The target is endoribonuclease YbeY from Alphaproteobacteria.

Target sequence: MIEIITDDKLGLEETEIKSHIKNVLTFAIQELKPNLLKNPFYLSVLITNNFEISKINLKYRNKNLPTNVLSFPLDEERMIFDEIPSKILGDIVLSLEKIKIESIELNKPFNNHLTHILIHGLLHLLGYNHQNDKEAEIMERFETNILSKLSIPAPYN

Starting binder: MKLTKEEIEAIAEEYEEKFVEKMKKKHPGMPERTIEKLFRNFFAHFFKKSGGTLEELLAAIEKVMKELEEYIDSSGAYQ

Predicted complex (target, then binder):
């Protein structure tokens, strides 16, 4: 289950944006970890703005500035339970405000940039990181491959 | 002094609500639904191994709240 939560009014495009997010994440899970789709799972997406995500970014990363996405993975290996009814991947927090600003700055369609950011956030929930050049190349390769299947140009040329 | 299923569920739900409220304030990036699901997973584990008395139920809940808070507190955010 992918639950999409908003703390702001999204206006007339709310249903369309929520549907797009669910479709992108479902597709990406199918590409990255298809066995997750065979069993009950849960992740959440919190859609927020620059003000709210800045507060979260300050608390967790000590940076008082907005960001496009924050991912909160839940580490299965640190769970002490063998019989969990549903796998809980964790939470993704998005600032649509930041993503819109970035799409204009980068001269990219909003939906293409949003799609890339969603895949990036999901990779973090699945245990990927980019703390060094090797890790970054792995994540960028996954992102580029999935985006290509969605007919979206590579973001790292 | 065995509790009924309904009594167990009502007591557990009351503590779940209090725990969720506390953790929402502590962890603004984690939605209520995630905290609720984690609480229920932890509760099923710890209460499964106890009897049905009020004392055993409260001991299981106390352990759930302690272990789950430590688990959530150790989580980090990634950009």

All structures and changes in binding described here are computed predictions, not measurements.

## Trial 1

Q: Is the Asn41→His variant predicted to bind more strongly or more weakly than the running best, currently the starting binder?

A: More weakly, so it is dropped. Asn41, in the binder's second helix, rests against target Ile84. The variant has no reliable modelled placement, leaving the cause unclear.

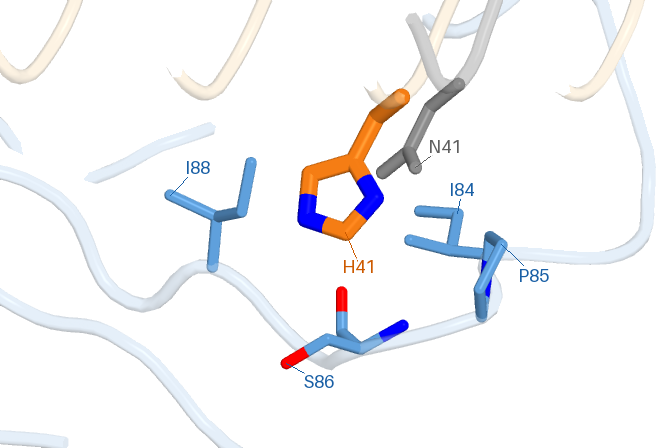
Asn41→His near target Ile84, Pro85 and Ile88, with the old side chain gray, the new one orange and target residues blue. The close-ups each come from a single predicted structure, whose polar contacts are dashed; only those that persist from model to model count as bonds in the text.

## Trial 2

Q: Is Ser74→Glu tolerated without loss of predicted affinity?

A: Yes, with affinity about unchanged. In the binder's third helix, a hydrogen bond to target Arg78 becomes a salt bridge, apparently an even trade. Serine stays.

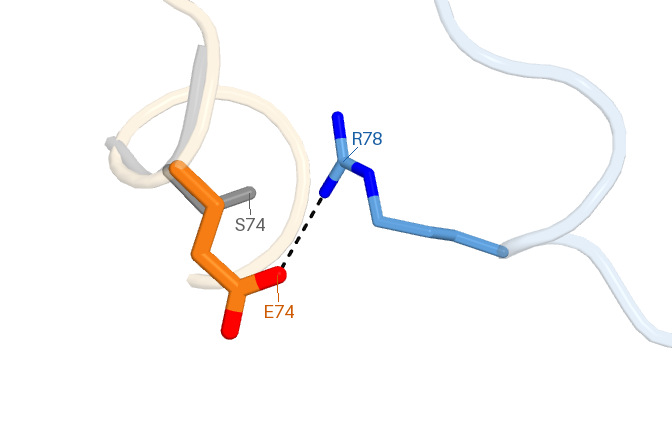
Ser74→Glu beside target Arg78.

## Trial 3

Q: Is Tyr71→Ile + Ser74→Gly + Ala77→Glu predicted to bind worse than the running best?

A: Yes, far worse, and it is discarded. Binder Tyr71 lies against target Leu74, Arg78 and Met79 and hydrogen-bonds to the Asp75 backbone. Binder Ser74 bonds to target Arg78, while binder Ala77 meets target Tyr60, Arg61 and Phe72. The variant cannot be placed confidently, and no single change can be blamed.

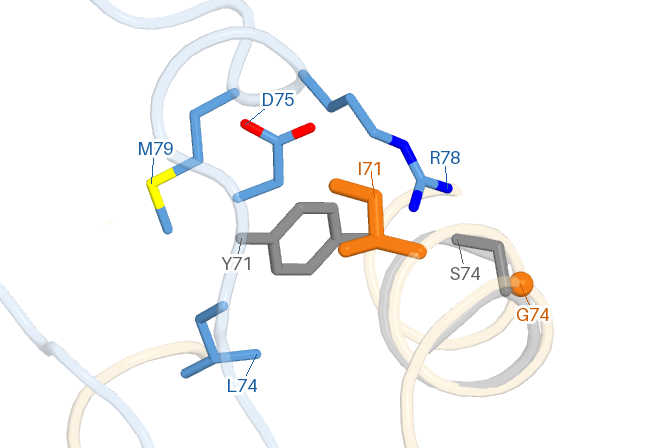
Tyr71→Ile + Ser74→Gly, overlaid on the earlier pose, near target Leu74, Asp75, Arg78 and Met79.

## Trial 4

Q: Does Phe42→Tyr make a stronger or weaker predicted binder?

A: Neither; it is equivalent. The second-helix ring keeps target Phe81 and swaps Met79 for Ile80, which binder Phe46 also reaches. Either aromatic seems to suit this nonpolar loop. Phenylalanine stays.

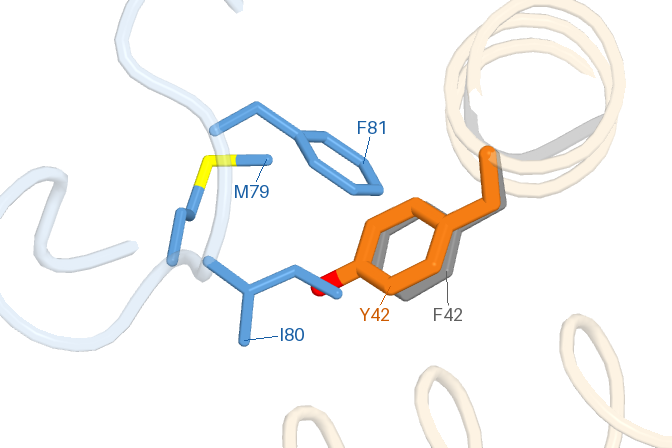
Phe42→Tyr beside target Met79, Ile80 and Phe81.

## Trial 5

Q: Does predicted affinity survive Ser75→Ile?

A: Yes, and it improves greatly. Serine, in the binder's tail, only grazes target Pro73. Isoleucine settles against target Phe72 and Leu74, probably burying hydrophobic surface that serine leaves uncovered. This becomes the running best.

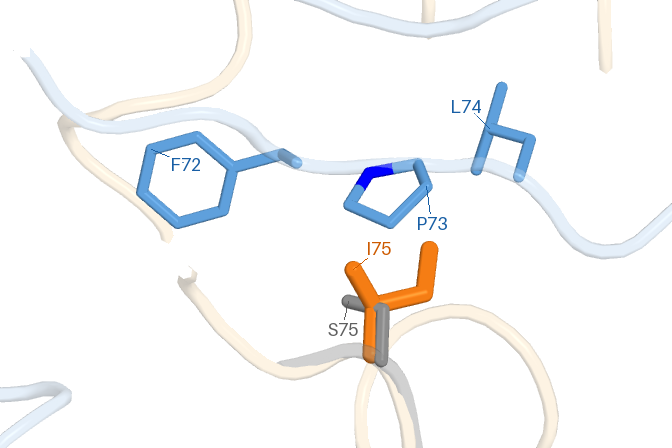
Ser75→Ile with target Phe72, Pro73 and Leu74.

## Trial 6

Q: Is Gly76→Glu worse for predicted binding?

A: No, the two are comparable. Both tail residues merely brush target Ser71, Phe72 and Pro73, so the charge seems to find no partner. Glycine stays.

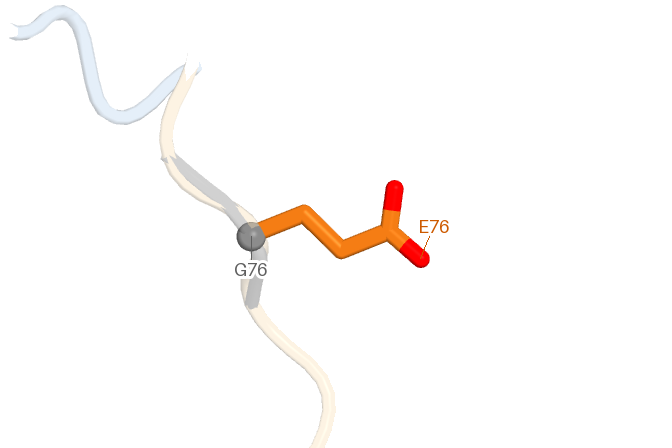
Gly76→Glu, with no target residue close enough to draw.

## Trial 7

Q: Which better describes the Pro31→Ala variant: a stronger predicted binder, or a weaker one?

A: A much stronger one. Proline, in the loop before the binder's second helix, leans on target Ile5 and Asp91. Alanine trades that packing for a backbone hydrogen bond to Asp91, plausibly because it has the amide hydrogen that proline lacks. It joins Ile75 in the running best.

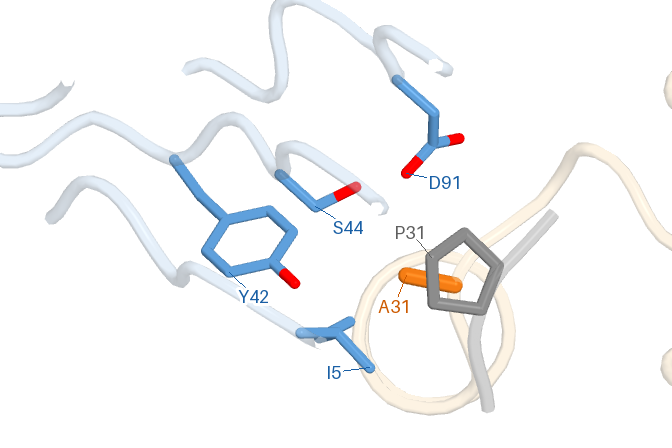
Pro31→Ala near target Ile5 and Asp91.

## Trial 8

Q: On this newer running best, is Asn41→His tolerated without loss of predicted affinity?

A: Yes, with little difference. Asparagine now touches target Pro85, whereas histidine meets Phe81, Ile84 and Ile88, and binder His45 gains target Ile80. The contrast with trial 1 suggests that the effect depends on the rest of the binder. Asparagine stays.

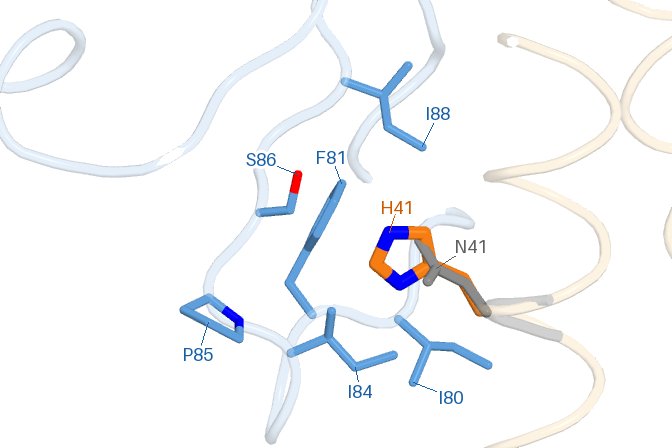
Asn41→His among target Phe81, Ile84, Pro85 and Ile88.

## Trial 9

Q: Is the Ala77→Ile variant expected to bind worse than the running best?

A: Yes, worse. This tail position keeps target Tyr60, Arg61 and Phe72 and adds Leu70. Despite the extra contact, a bulky branched side chain may crowd the site. Alanine stays.

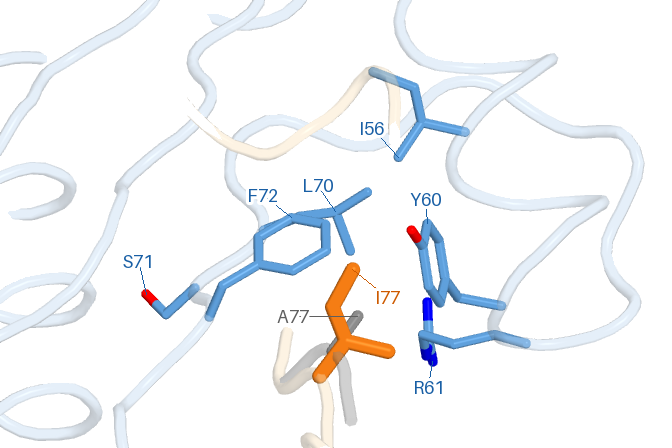
Ala77→Ile among target Tyr60, Arg61, Leu70 and Phe72.

## Trial 10

Q: Does Gly76→Pro strengthen or weaken predicted binding?

A: Neither. Like glycine, proline only skims target Ser71, Phe72 and Pro73, and the tail apparently accepts its rigidity. The running best stands.

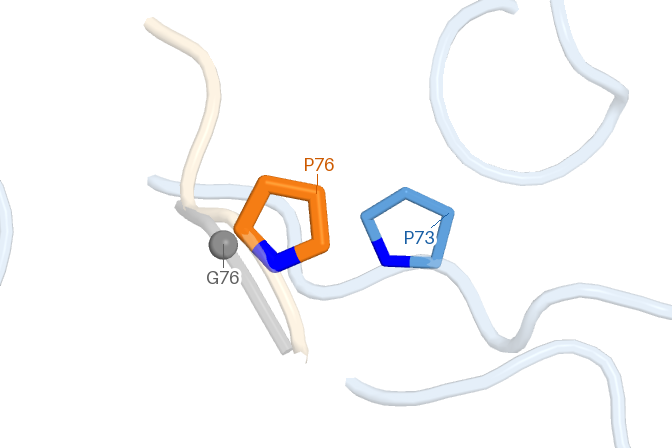
Gly76→Pro near target Pro73.

## Trial 11

Q: Is Gly29→Lys + Lys37→Pro + Tyr71→Asp tolerated without loss of predicted affinity?

A: No, the loss is large, and the variant is dropped. The binder's loop residue Gly29 sits close to target Ile56, Tyr60 and Phe72, and its Lys37 lies on target Tyr42 and Ile88. Its Tyr71 engages target Leu74, Asp75 and Arg78. No dependable pose emerges. Lysine might crowd the loop, proline distort the second helix, or aspartate forfeit aromatic packing; these possibilities cannot be separated.

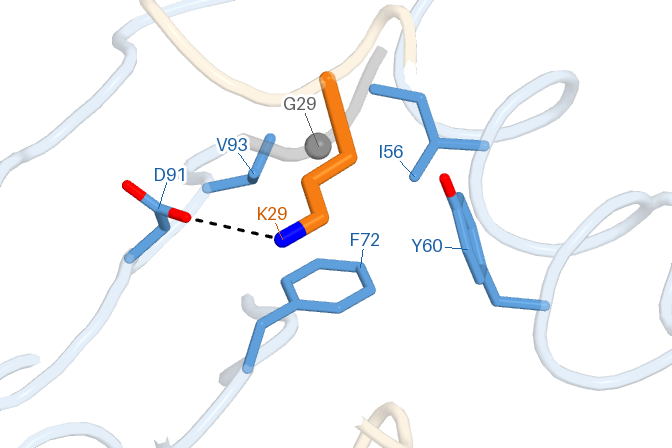
Gly29→Lys near target Ile56, Tyr60, Phe72, Asp91 and Val93.

## Trial 12

Q: Is Met30→Ile + Asn41→His + Gly76→Pro predicted to bind worse than the running best?

A: No, better, and all three are carried forward. Loop residue Met30 hardly reaches target Asp91, whereas isoleucine contacts target Phe72. Binder His41 adds target Phe81 and Ile84 to Pro85, and binder Pro76 now rests on target Pro73. Binder Tyr71 loses target Leu74, and binder Ala77 loses target Arg61. His41 and Pro76 are each neutral alone on this background, but Ile30 is untested alone, so the credit belongs to the combination.

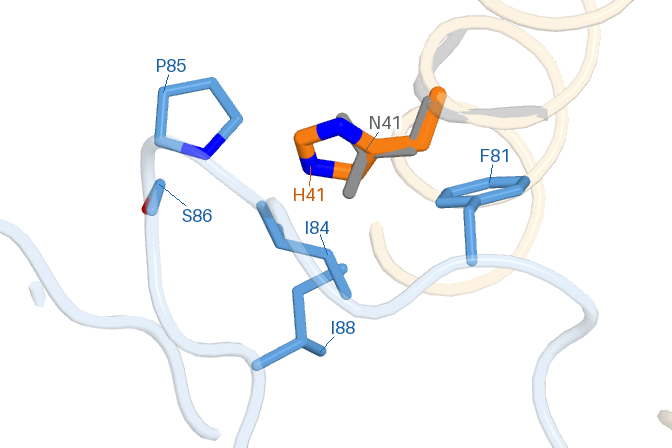
Asn41→His beside target Phe81, Ile84 and Pro85.

## Trial 13

Q: Is the Gln79→Pro variant a stronger or weaker predicted binder?

A: Neither. The binder's last residue loses hydrogen bonds to target Arg61 and Thr67, but still lies against Arg61 and keeps its backbone bonds to target His120, His124 and His130. Its side-chain bonds therefore seem dispensable. Glutamine stays.

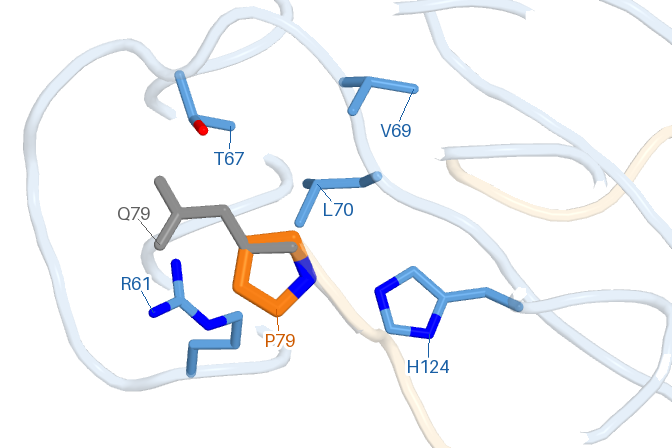
Gln79→Pro near target Arg61, Thr67 and His124.

## Trial 14

Q: Is predicted affinity preserved with Leu38→Ile?

A: No, it falls. This second-helix position keeps target Leu74 but exchanges Ile88 for Met79. Binder Phe42 also gains target Met79, while binder Pro76 loses target Pro73. Both side chains are hydrophobic, so shape probably matters: isoleucine branches closer to the backbone. Leucine stays.

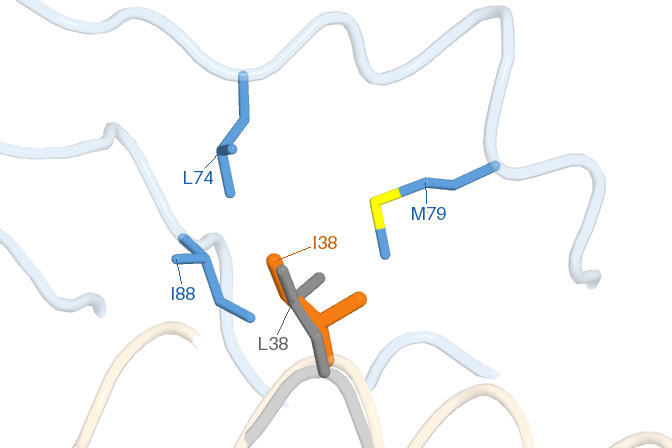
Leu38→Ile among target Leu74, Met79 and Ile88.

## Trial 15

Q: Does Ala44→Leu worsen predicted binding?

A: No, it is comparable. Neither second-helix residue touches the target consistently, so the added bulk seems to contribute little. Alanine stays.

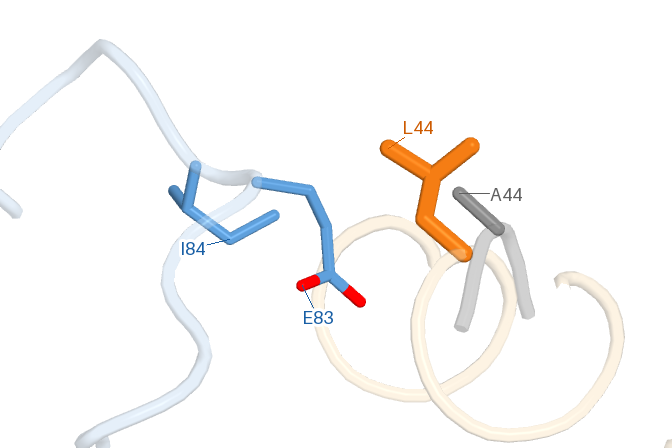
Ala44→Leu with target Glu83 and Ile84.

## Trial 16

Q: On the current running best, does Ser74→Glu give stronger or weaker predicted binding?

A: Neither, as before. A salt bridge to target Arg78 replaces serine's side-chain and backbone hydrogen bonds to it, perhaps gaining no more than it gives up. Serine stays.

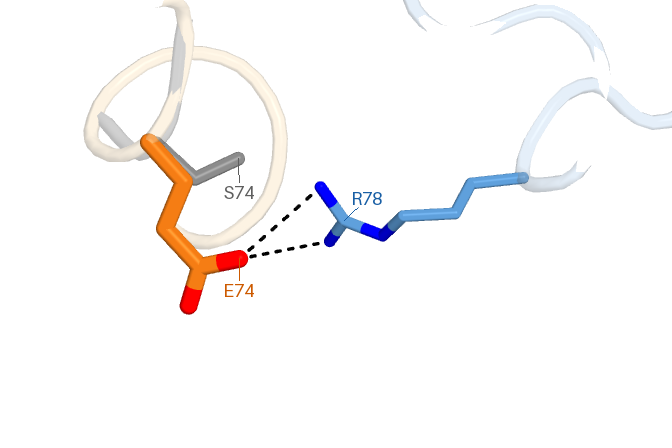
Ser74→Glu next to target Arg78.

## Trial 17

Q: Is Lys37→Leu + Leu38→Ile + Gln79→Pro tolerated without loss of predicted affinity?

A: No, affinity drops, and the variant is set aside. Binder Leu37 covers target Tyr42 and Ile88, as lysine does. Binder Ile38 again trades target Ile88 for Met79, and binder Pro79 again sheds the bonds to target Arg61 and Thr67. Alone, Ile38 is harmful and Pro79 neutral, making Ile38 the likely cause, though Leu37's effect is unknown.

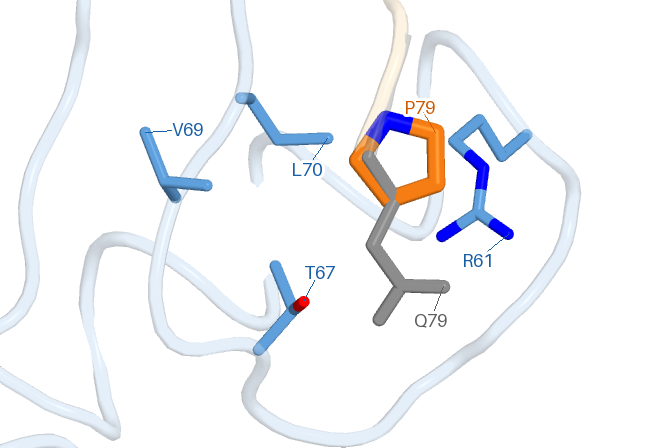
Gln79→Pro near target Arg61 and Thr67.

## The final design

The best design overall comes from trial 12 and is predicted to bind far better than the start, with a confidently modelled interface. It carries Met30→Ile + Pro31→Ala + Asn41→His + Ser75→Ile + Gly76→Pro.

Final binder: MKLTKEEIEAIAEEYEEKFVEKMKKKHPGIAERTIEKLFRHFFAHFFKKSGGTLEELLAAIEKVMKELEEYIDSIPAYQ

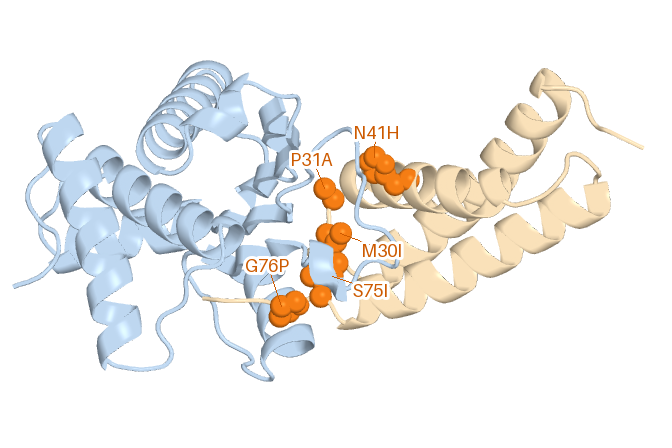
The final complex, with the target pale blue, the binder pale orange and side chains that differ from the start as orange spheres.

## What this target wants

The predictions most clearly favor a hydrophobic side chain at binder position 75, against target Phe72 and Leu74, and alanine at 31, whose backbone can bond to target Asp91. They also favor Ile30, His41 and Pro76 as a set.

They support keeping leucine at binder position 38, a small residue at 77 and an aromatic at 42. Binder Tyr71 is prudent to retain, although it is only ever replaced alongside other residues. The tail is anchored by backbone bonds from binder Tyr78 to target Ser71 and from binder residue 79 to the three target histidines. Binder positions 44, 74, 76 and 79 accept the single substitutions tried on their own.

The predictions disfavor isoleucine at 38 or 77, and both combinations that remove Tyr71. Extra contacts or a new salt bridge do not by themselves improve predicted binding.